# Side-chain swaps in a nanobody against a nattectin-like lectin

The target is the galactose-specific nattectin-like lectin of Thalassophryne amazonica.

Target sequence: MKLCSDHCCARCPYGWIRYGNRCYMFFYQQMTWAQAERYCTHRGGNLASIPDDGVLDFLRGYVYRVTGAYRQVWLGGHDAVEEGIWMWSNGDRFYFKKWAKGQPNNGGRGEHCMEMNYKGQYVNDTCCGQRRHFFCARNL

Starting nanobody, numbered sequentially like the target: EVQLVESGGGLVQAGESLRLSCAASGSIAGFSKLGWYRQPPGKQREGVAAILSEGLALYAESVKGRFAISKANAKNTVYLQMNSLRPEDTAVYYCKVVLGKTSYWGQGTQVTVSS

Predicted complex (target, then binder):
Amino acid sequence: MKLCSDHCCARCPYGWIRYGNRCYMFFYQQMTWAQAERYCTHRGGNLASIPDDGVLDFLRGYVYRVTGAYRQVWLGGHDAVEEGIWMWSNGDRFYFKKWAKGQPNNGGRGEHCMEMNYKGQYVNDTCCGQRRHFFCARNL
Amino acid sequence: EVQLVESGGGLVQAGESLRLSCAASGSIAGFSKLGWYRQPPGKQREGVAAILSEGLALYAESVKGRFAISKANAKNTVYLQMNSLRPEDTAVYYCKVVLGKTSYWGQGTQVTVSS
């Protein structure tokens, strides 16, 4: 539904790229999951959620185009409140099911966080204390 | 080696507030996670809230907007402010501290919310 005239149309802030109804920004700087989430919230967003495969494909393609590789990147999924119960940091309902084969395995005790491009193509759970590049997302 | 003692539980009416405290017997400065869990009558223990290192707070959906986890940096104490309490919040509440690979649990404090 279009709600805007020329000067009221929602646009992403400078430096953010639009896909669908959200804005995304890639950060090459590597951080722990918690550091990355706070970095995103300071900028009015959260680590990116994956509502559908189109968003995942967009983010993967973007990382490849700007870095030359399918680099491991933090997304907003975590089970830090209760092991095995996955949530998005931005509050979206968690329906994601496209994990790498055998994942999430929750093999160790402790919190796990979601990354994309595990082994170049998969979404995986890993220790939240690892350092990764990350995507922030915010609503228009 | 670290002992945790919860306090602040009790019997309250629906809609009221309680503040739980969890005092640690030693330093928790190196924590990777501080958390609150609860065990409702006849059910398994479930996660309620967590603070990660760096101070990021995360919540179960059932309590988001009503509960707030915090810590007192210098006092080795973790808090859970519980507002707008409902009968379904009735449970034994447990504090957890994770230091490295070791988890420490408190003995629990009972919270009962009557309608």

Everything said here about structures and binding comes from computed predictions, not measurements.

## Leu52Met, Leu56Arg and Leu58Phe

What happens when these CDR2 leucines are replaced together?

Prediction: The candidate binds far worse. All three leucines lie against the target's Trp33, with Leu52 and Leu56 also meeting its helical neighbour Ala34. Afterwards, no reliable binding position emerges. The swaps may disrupt this hydrophobic cluster, but none can be blamed individually.

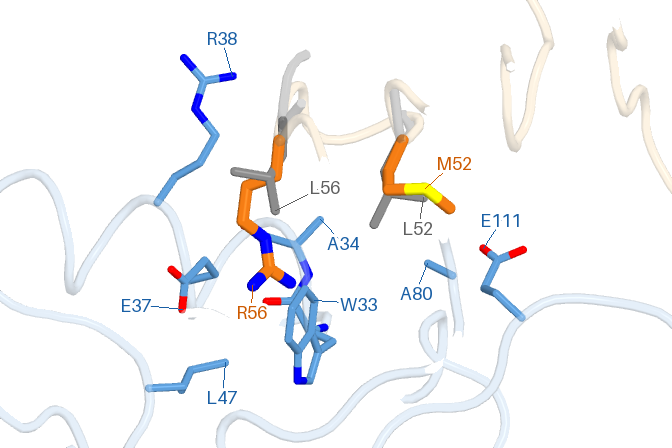
Leu56Arg and Leu52Met are overlaid on the earlier pose near target Trp33, Ala34 and Arg38, with old side chains gray, new ones orange and target residues blue. Only one of the repeated predictions is pictured each time, with dashes for its possible hydrogen bonds; some don't hold up in repeat predictions, and the text doesn't count them.

## Ala50Met, Gly55Val and Leu58Gln

How does CDR2 respond to two larger residues and a polar one?

Prediction: The combination is severely damaging, leaving no dependable placement. Originally, Ala50 grazes target Ala80 and Val81, Gly55 brushes Arg38, and Leu58 rests against Trp33 and His78. Crowding or lost hydrophobic contact could be responsible.

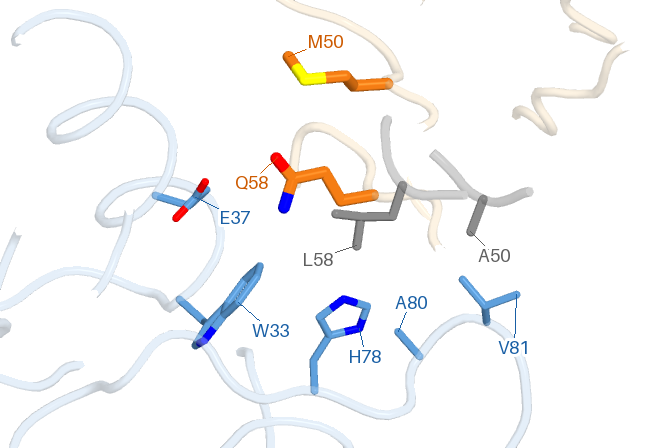
Leu58Gln and Ala50Met appear with target Trp33, His78, Ala80 and Val81.

## Lys33His and Lys101Arg

What follows from exchanging lysines in CDR1 and CDR3?

Prediction: Binding is much worse, and the complex becomes uncertain. Binder Lys33 hydrogen-bonds to the backbone of target Ala80, while Lys101 has no lasting contact. That makes the shorter histidine the likelier cause.

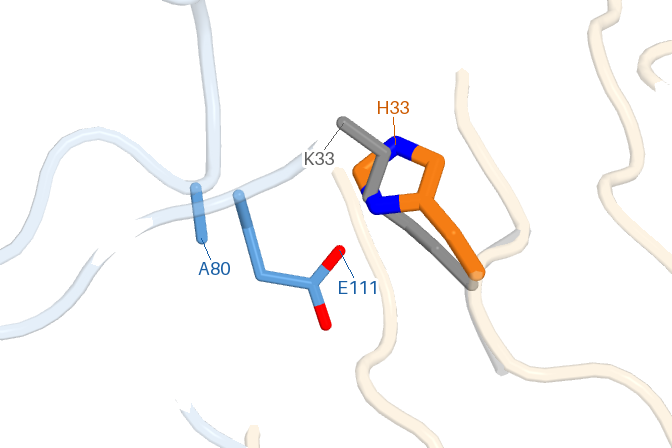
Lys33His is overlaid on the earlier pose near target Ala80 and Glu111.

## Leu56Tyr

What does an aromatic side chain do at this CDR2 position?

Prediction: The swap is advantageous, and this candidate becomes the current lead. Leucine touches target Trp33, Ala34, Glu37 and Arg38. Tyrosine concentrates on Trp33 and Glu37, adding a hydrogen bond to the latter, while binder Leu52 gains contact with target Glu111. A ring with a polar tip plausibly suits neighbouring aromatic and acidic residues.

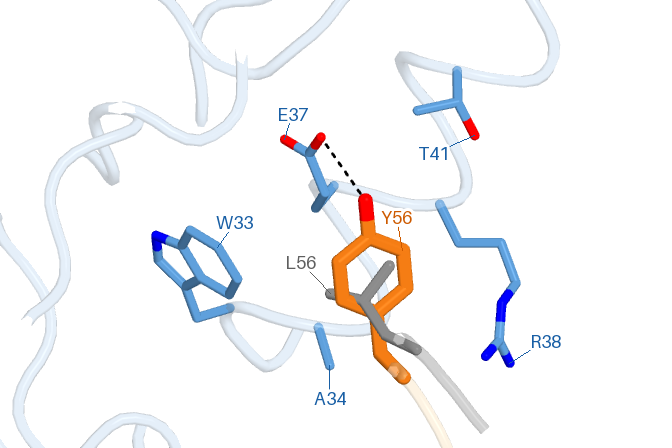
Leu56Tyr is shown with target Trp33, Ala34, Glu37 and Arg38.

## Lys33His

How does this CDR1 swap fare alone, with Tyr56 in place?

Prediction: It is strongly damaging. No trustworthy arrangement replaces the one in which lysine bonds to the target's Ala80 backbone. Histidine may be too short to preserve that link, with nothing here to compensate.

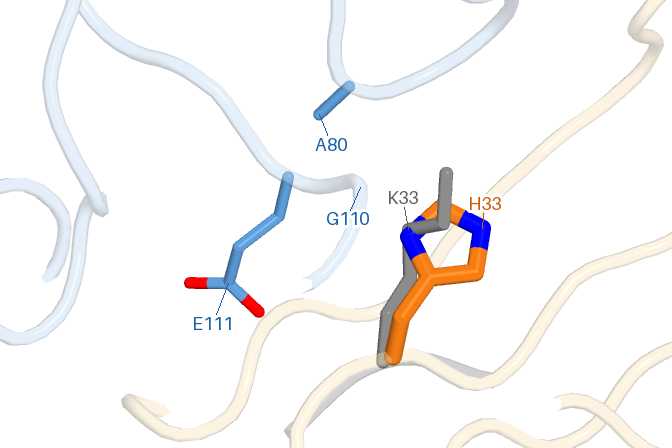
Lys33His is superimposed on the earlier pose beside target Ala80, Gly110 and Glu111.

## Leu52Lys, Tyr56Lys and Gly100Glu

What do new charges in CDR2 and CDR3 bring?

Prediction: This candidate binds far worse, with no settled position. The lysines replace Leu52 and Tyr56, both partners of target Trp33, and remove the tyrosine that bonds to Glu37; Gly100 has no steady partner to lose. Charges may suit the tryptophan's surroundings poorly, though the effects cannot be separated.

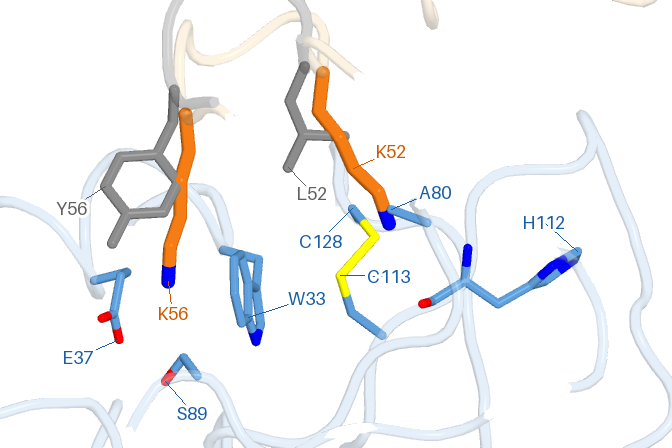
Tyr56Lys and Leu52Lys are laid onto the earlier pose near target Trp33, Glu37 and Ala80.

## Leu52Thr and Gly100Arg

What about a small polar residue in CDR2 and an arginine in CDR3?

Prediction: The pair does heavy damage, leaving the binder's location unresolved. Threonine may cover target Trp33, Ala34 and Glu111 less well than Leu52 does, although arginine could also contribute.

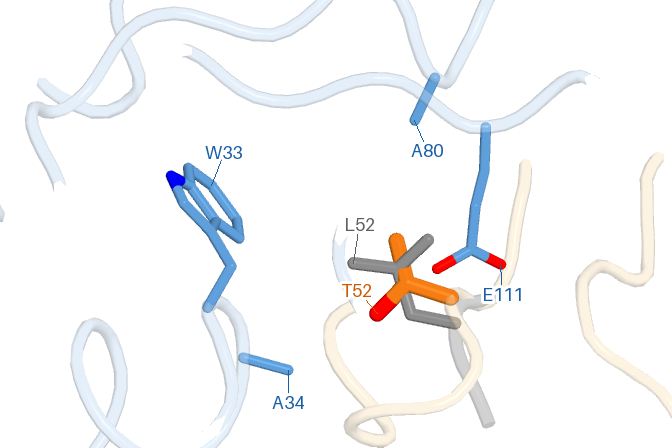
Leu52Thr is overlaid on the earlier pose near target Trp33, Ala34 and Glu111.

## Glu54Asp, Tyr56Phe and Gly100Glu

How do two conservative CDR2 swaps combine with an acid in CDR3?

Prediction: They are tolerated, and the current lead stays. Glu54 hydrogen-bonds to target Thr32 and, through a backbone bond, to Arg38; the shorter aspartate only skims Thr32 and Ala34. Phe56 loses the Glu37 hydrogen bond but touches Trp33, Ala34, Glu37 and Arg38, perhaps offsetting the losses. Glu100 finds no regular partner.

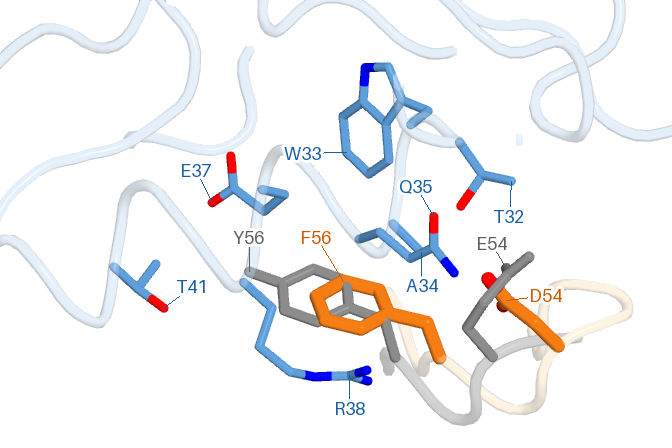
Tyr56Phe and Glu54Asp appear with target Thr32, Trp33, Glu37 and Arg38.

## Leu52Ile

What happens when this CDR2 side chain branches closer to the backbone?

Prediction: The candidate binds worse. Isoleucine keeps target Trp33 and Ala34 but loses Glu111, and binder Glu54 loses contact with Ala34. Since leucine and isoleucine are similarly hydrophobic, shape probably matters here.

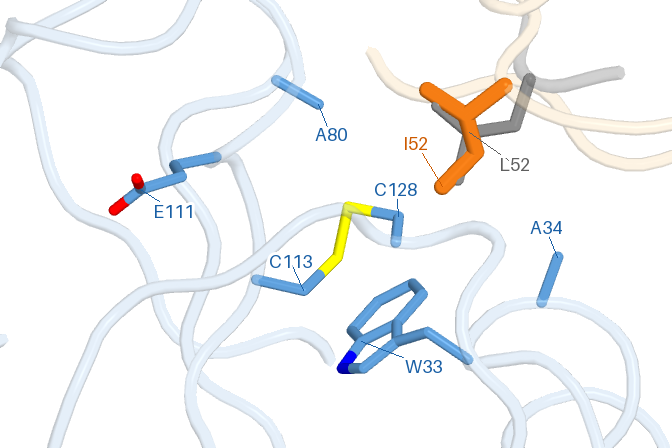
Leu52Ile is shown with target Trp33, Ala34 and Glu111.

## Lys33His, Leu52Phe and Thr102Ala

What comes of changing a residue in each CDR?

Prediction: The combination is advantageous, and all three swaps enter the current lead. Phe52 retains target Trp33 and Ala34, trading Glu111 for Ala80, Cys113 and Cys128. Binder His33 nestles against Ala80 and His112 in place of lysine's hydrogen bond. Framework Tyr37 gains contact with target Glu82 and hydrogen bonds to the Val81 and Glu83 backbone. Position 102 remains unengaged.

Histidine is damaging alone, so its effect depends on context. The broader phenylalanine may compensate, but its contribution is not isolated.

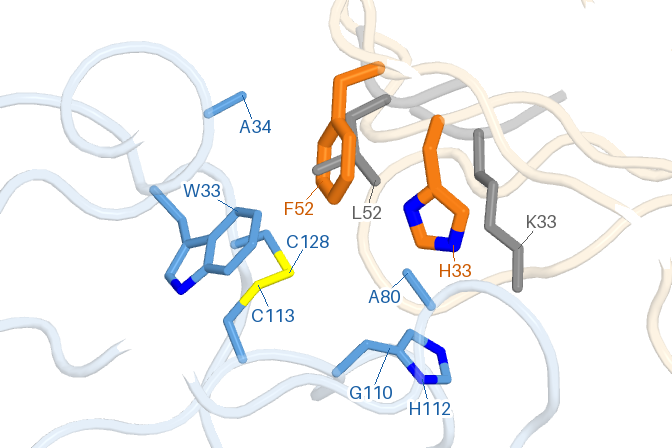
Leu52Phe and Lys33His appear with target Trp33, Ala80, His112, Cys113 and Cys128.

## Tyr56His

How does a smaller, more polar ring behave in this CDR2 position?

Prediction: Binding is far worse, and no convincing complex forms. Tyrosine leans on target Trp33 and hydrogen-bonds to Glu37. Because phenylalanine is tolerated in an earlier combination, losing the larger hydrophobic ring probably matters more than losing the hydroxyl.

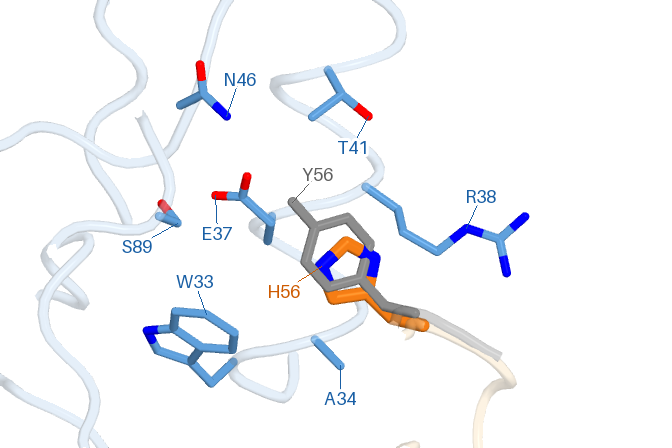
Tyr56His is shown with target Trp33, Glu37 and Ser89.

## Phe52Asp, Gly55Arg and Val98Ala

What do opposite charges in CDR2 and a shorter CDR3 residue produce?

Prediction: The swaps are tolerated, but the binder sits differently, and the current lead is kept. Asp52 abandons phenylalanine's patch around target Trp33 to touch Tyr28 and hydrogen-bond to its backbone. Arg55 loses glycine's backbone bond to target Arg38, while previously unengaged position 98 meets target Tyr62. This does not show that aspartate suits the original site.

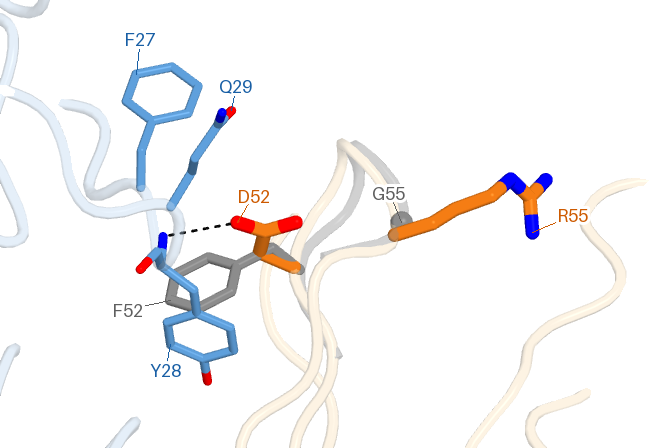
Phe52Asp and Gly55Arg appear near target Phe27, Tyr28 and Gln29, with the old binder laid onto the new pose.

## Leu58Ala and Gly100Ser

What happens when a CDR2 leucine shrinks and CDR3 gains a serine?

Prediction: This candidate binds far better and becomes the current lead, carrying both swaps. Leu58 presses against target Trp33 and His78, whereas alanine only brushes His78, Val81 and Met87. Ser100 loses glycine's faint contact with target Gly110.

The gains lie elsewhere: binder Phe52 reaches His78, and Glu54 forms a salt bridge with target Arg38. Meanwhile, Glu54 releases Thr32, and binder Tyr37 releases Glu82 and Glu83. Removing bulk may let CDR2 settle more favorably, though serine's role is not tested separately.

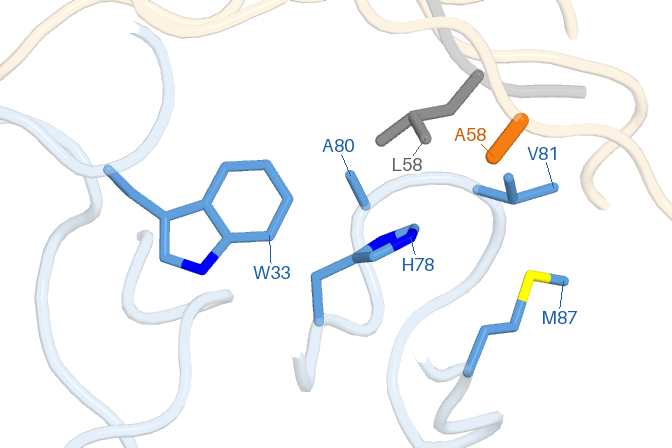
Leu58Ala is shown with target Trp33, His78, Val81 and Met87.

## Ser53Asn and Tyr56Phe

How does CDR2 respond to adding an amide and removing tyrosine's hydroxyl?

Prediction: The pair is damaging. Phe56 keeps target Trp33, Glu37, His78 and Ser89 but loses the hydrogen bond that tyrosine now makes to His78. Asn53 loses serine's light touch on Ala34, and Phe52 parts from His78. The hydroxyl may matter more in this arrangement than earlier, although asparagine could share the blame.

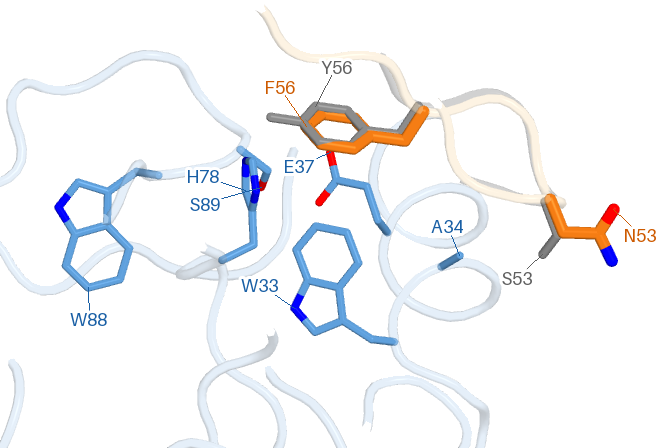
Tyr56Phe and Ser53Asn appear with target Trp33, Ala34, Glu37 and His78.

## Glu54Lys, Tyr56Trp and Tyr59Ala

What follows from reversing a charge, enlarging one ring and removing another in CDR2?

Prediction: Binding is much worse, with no credible placement. Lysine replaces the salt-bridge partner of target Arg38 and could repel it. Tryptophan may crowd tyrosine's site beside Trp33 and His78, while alanine removes a ring that grazes Val81 and Met87. Their separate effects are unknown.

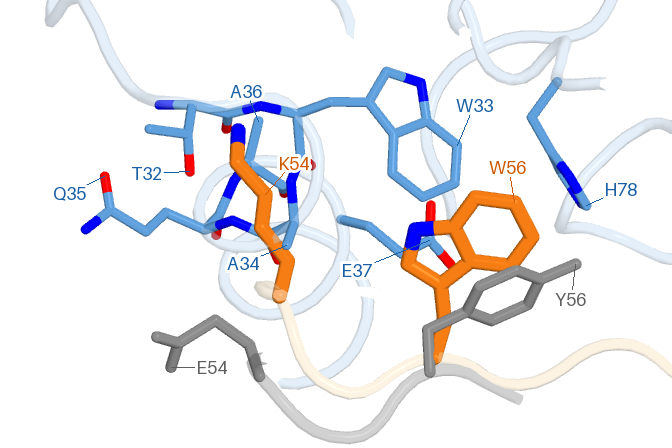
Tyr56Trp and Glu54Lys are overlaid on the earlier pose near target Trp33, Gln35, Glu37 and His78.

## The final design and what the target wants

The best design overall carries Lys33His, Leu52Phe, Leu56Tyr, Leu58Ala, Gly100Ser and Thr102Ala. It is predicted to bind far better than the start, with a confidently modelled interface.

Final sequence: EVQLVESGGGLVQAGESLRLSCAASGSIAGFSHLGWYRQPPGKQREGVAAIFSEGYAAYAESVKGRFAISKANAKNTVYLQMNSLRPEDTAVYYCKVVLSKASYWGQGTQVTVSS

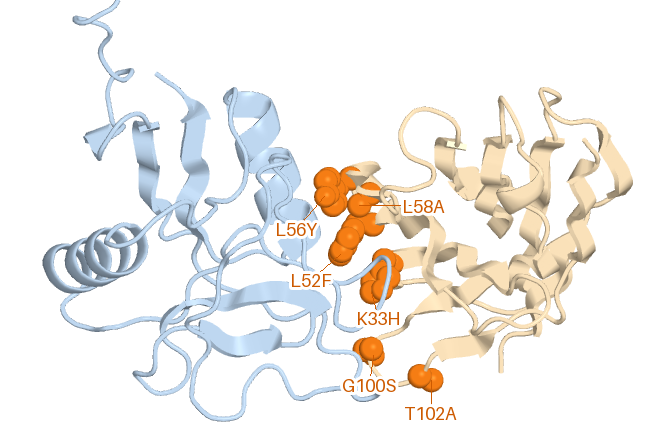
The final complex shows the target in pale blue, the binder in pale orange and side chains that differ from the start as orange spheres.

The predictions favor an interface carried mainly by CDR2, with aromatic rings against target Trp33. Binder Phe52 covers a largely hydrophobic patch extending to Ala80, Cys113 and Cys128, while Tyr56 combines ring contact with a hydrogen bond to His78. They also favor an acidic Glu54 opposite target Arg38 and a small residue at binder position 58, the latter supported only together with Ser100.

Around this core, binder Ala50 meets target Ala80 and Val81, and framework Tyr37 and Gly47 hydrogen-bond to Val81 and Glu82, respectively. Binder His33, against Ala80 and His112, is favored only in designs that also carry Phe52 and Ala102.

The clearest swaps to avoid are isoleucine at 52, histidine at 56, and histidine at 33 on its own. Positive charges at 52, 54 or 56 also look unfavorable in the predictions, though that evidence comes only from combined swaps.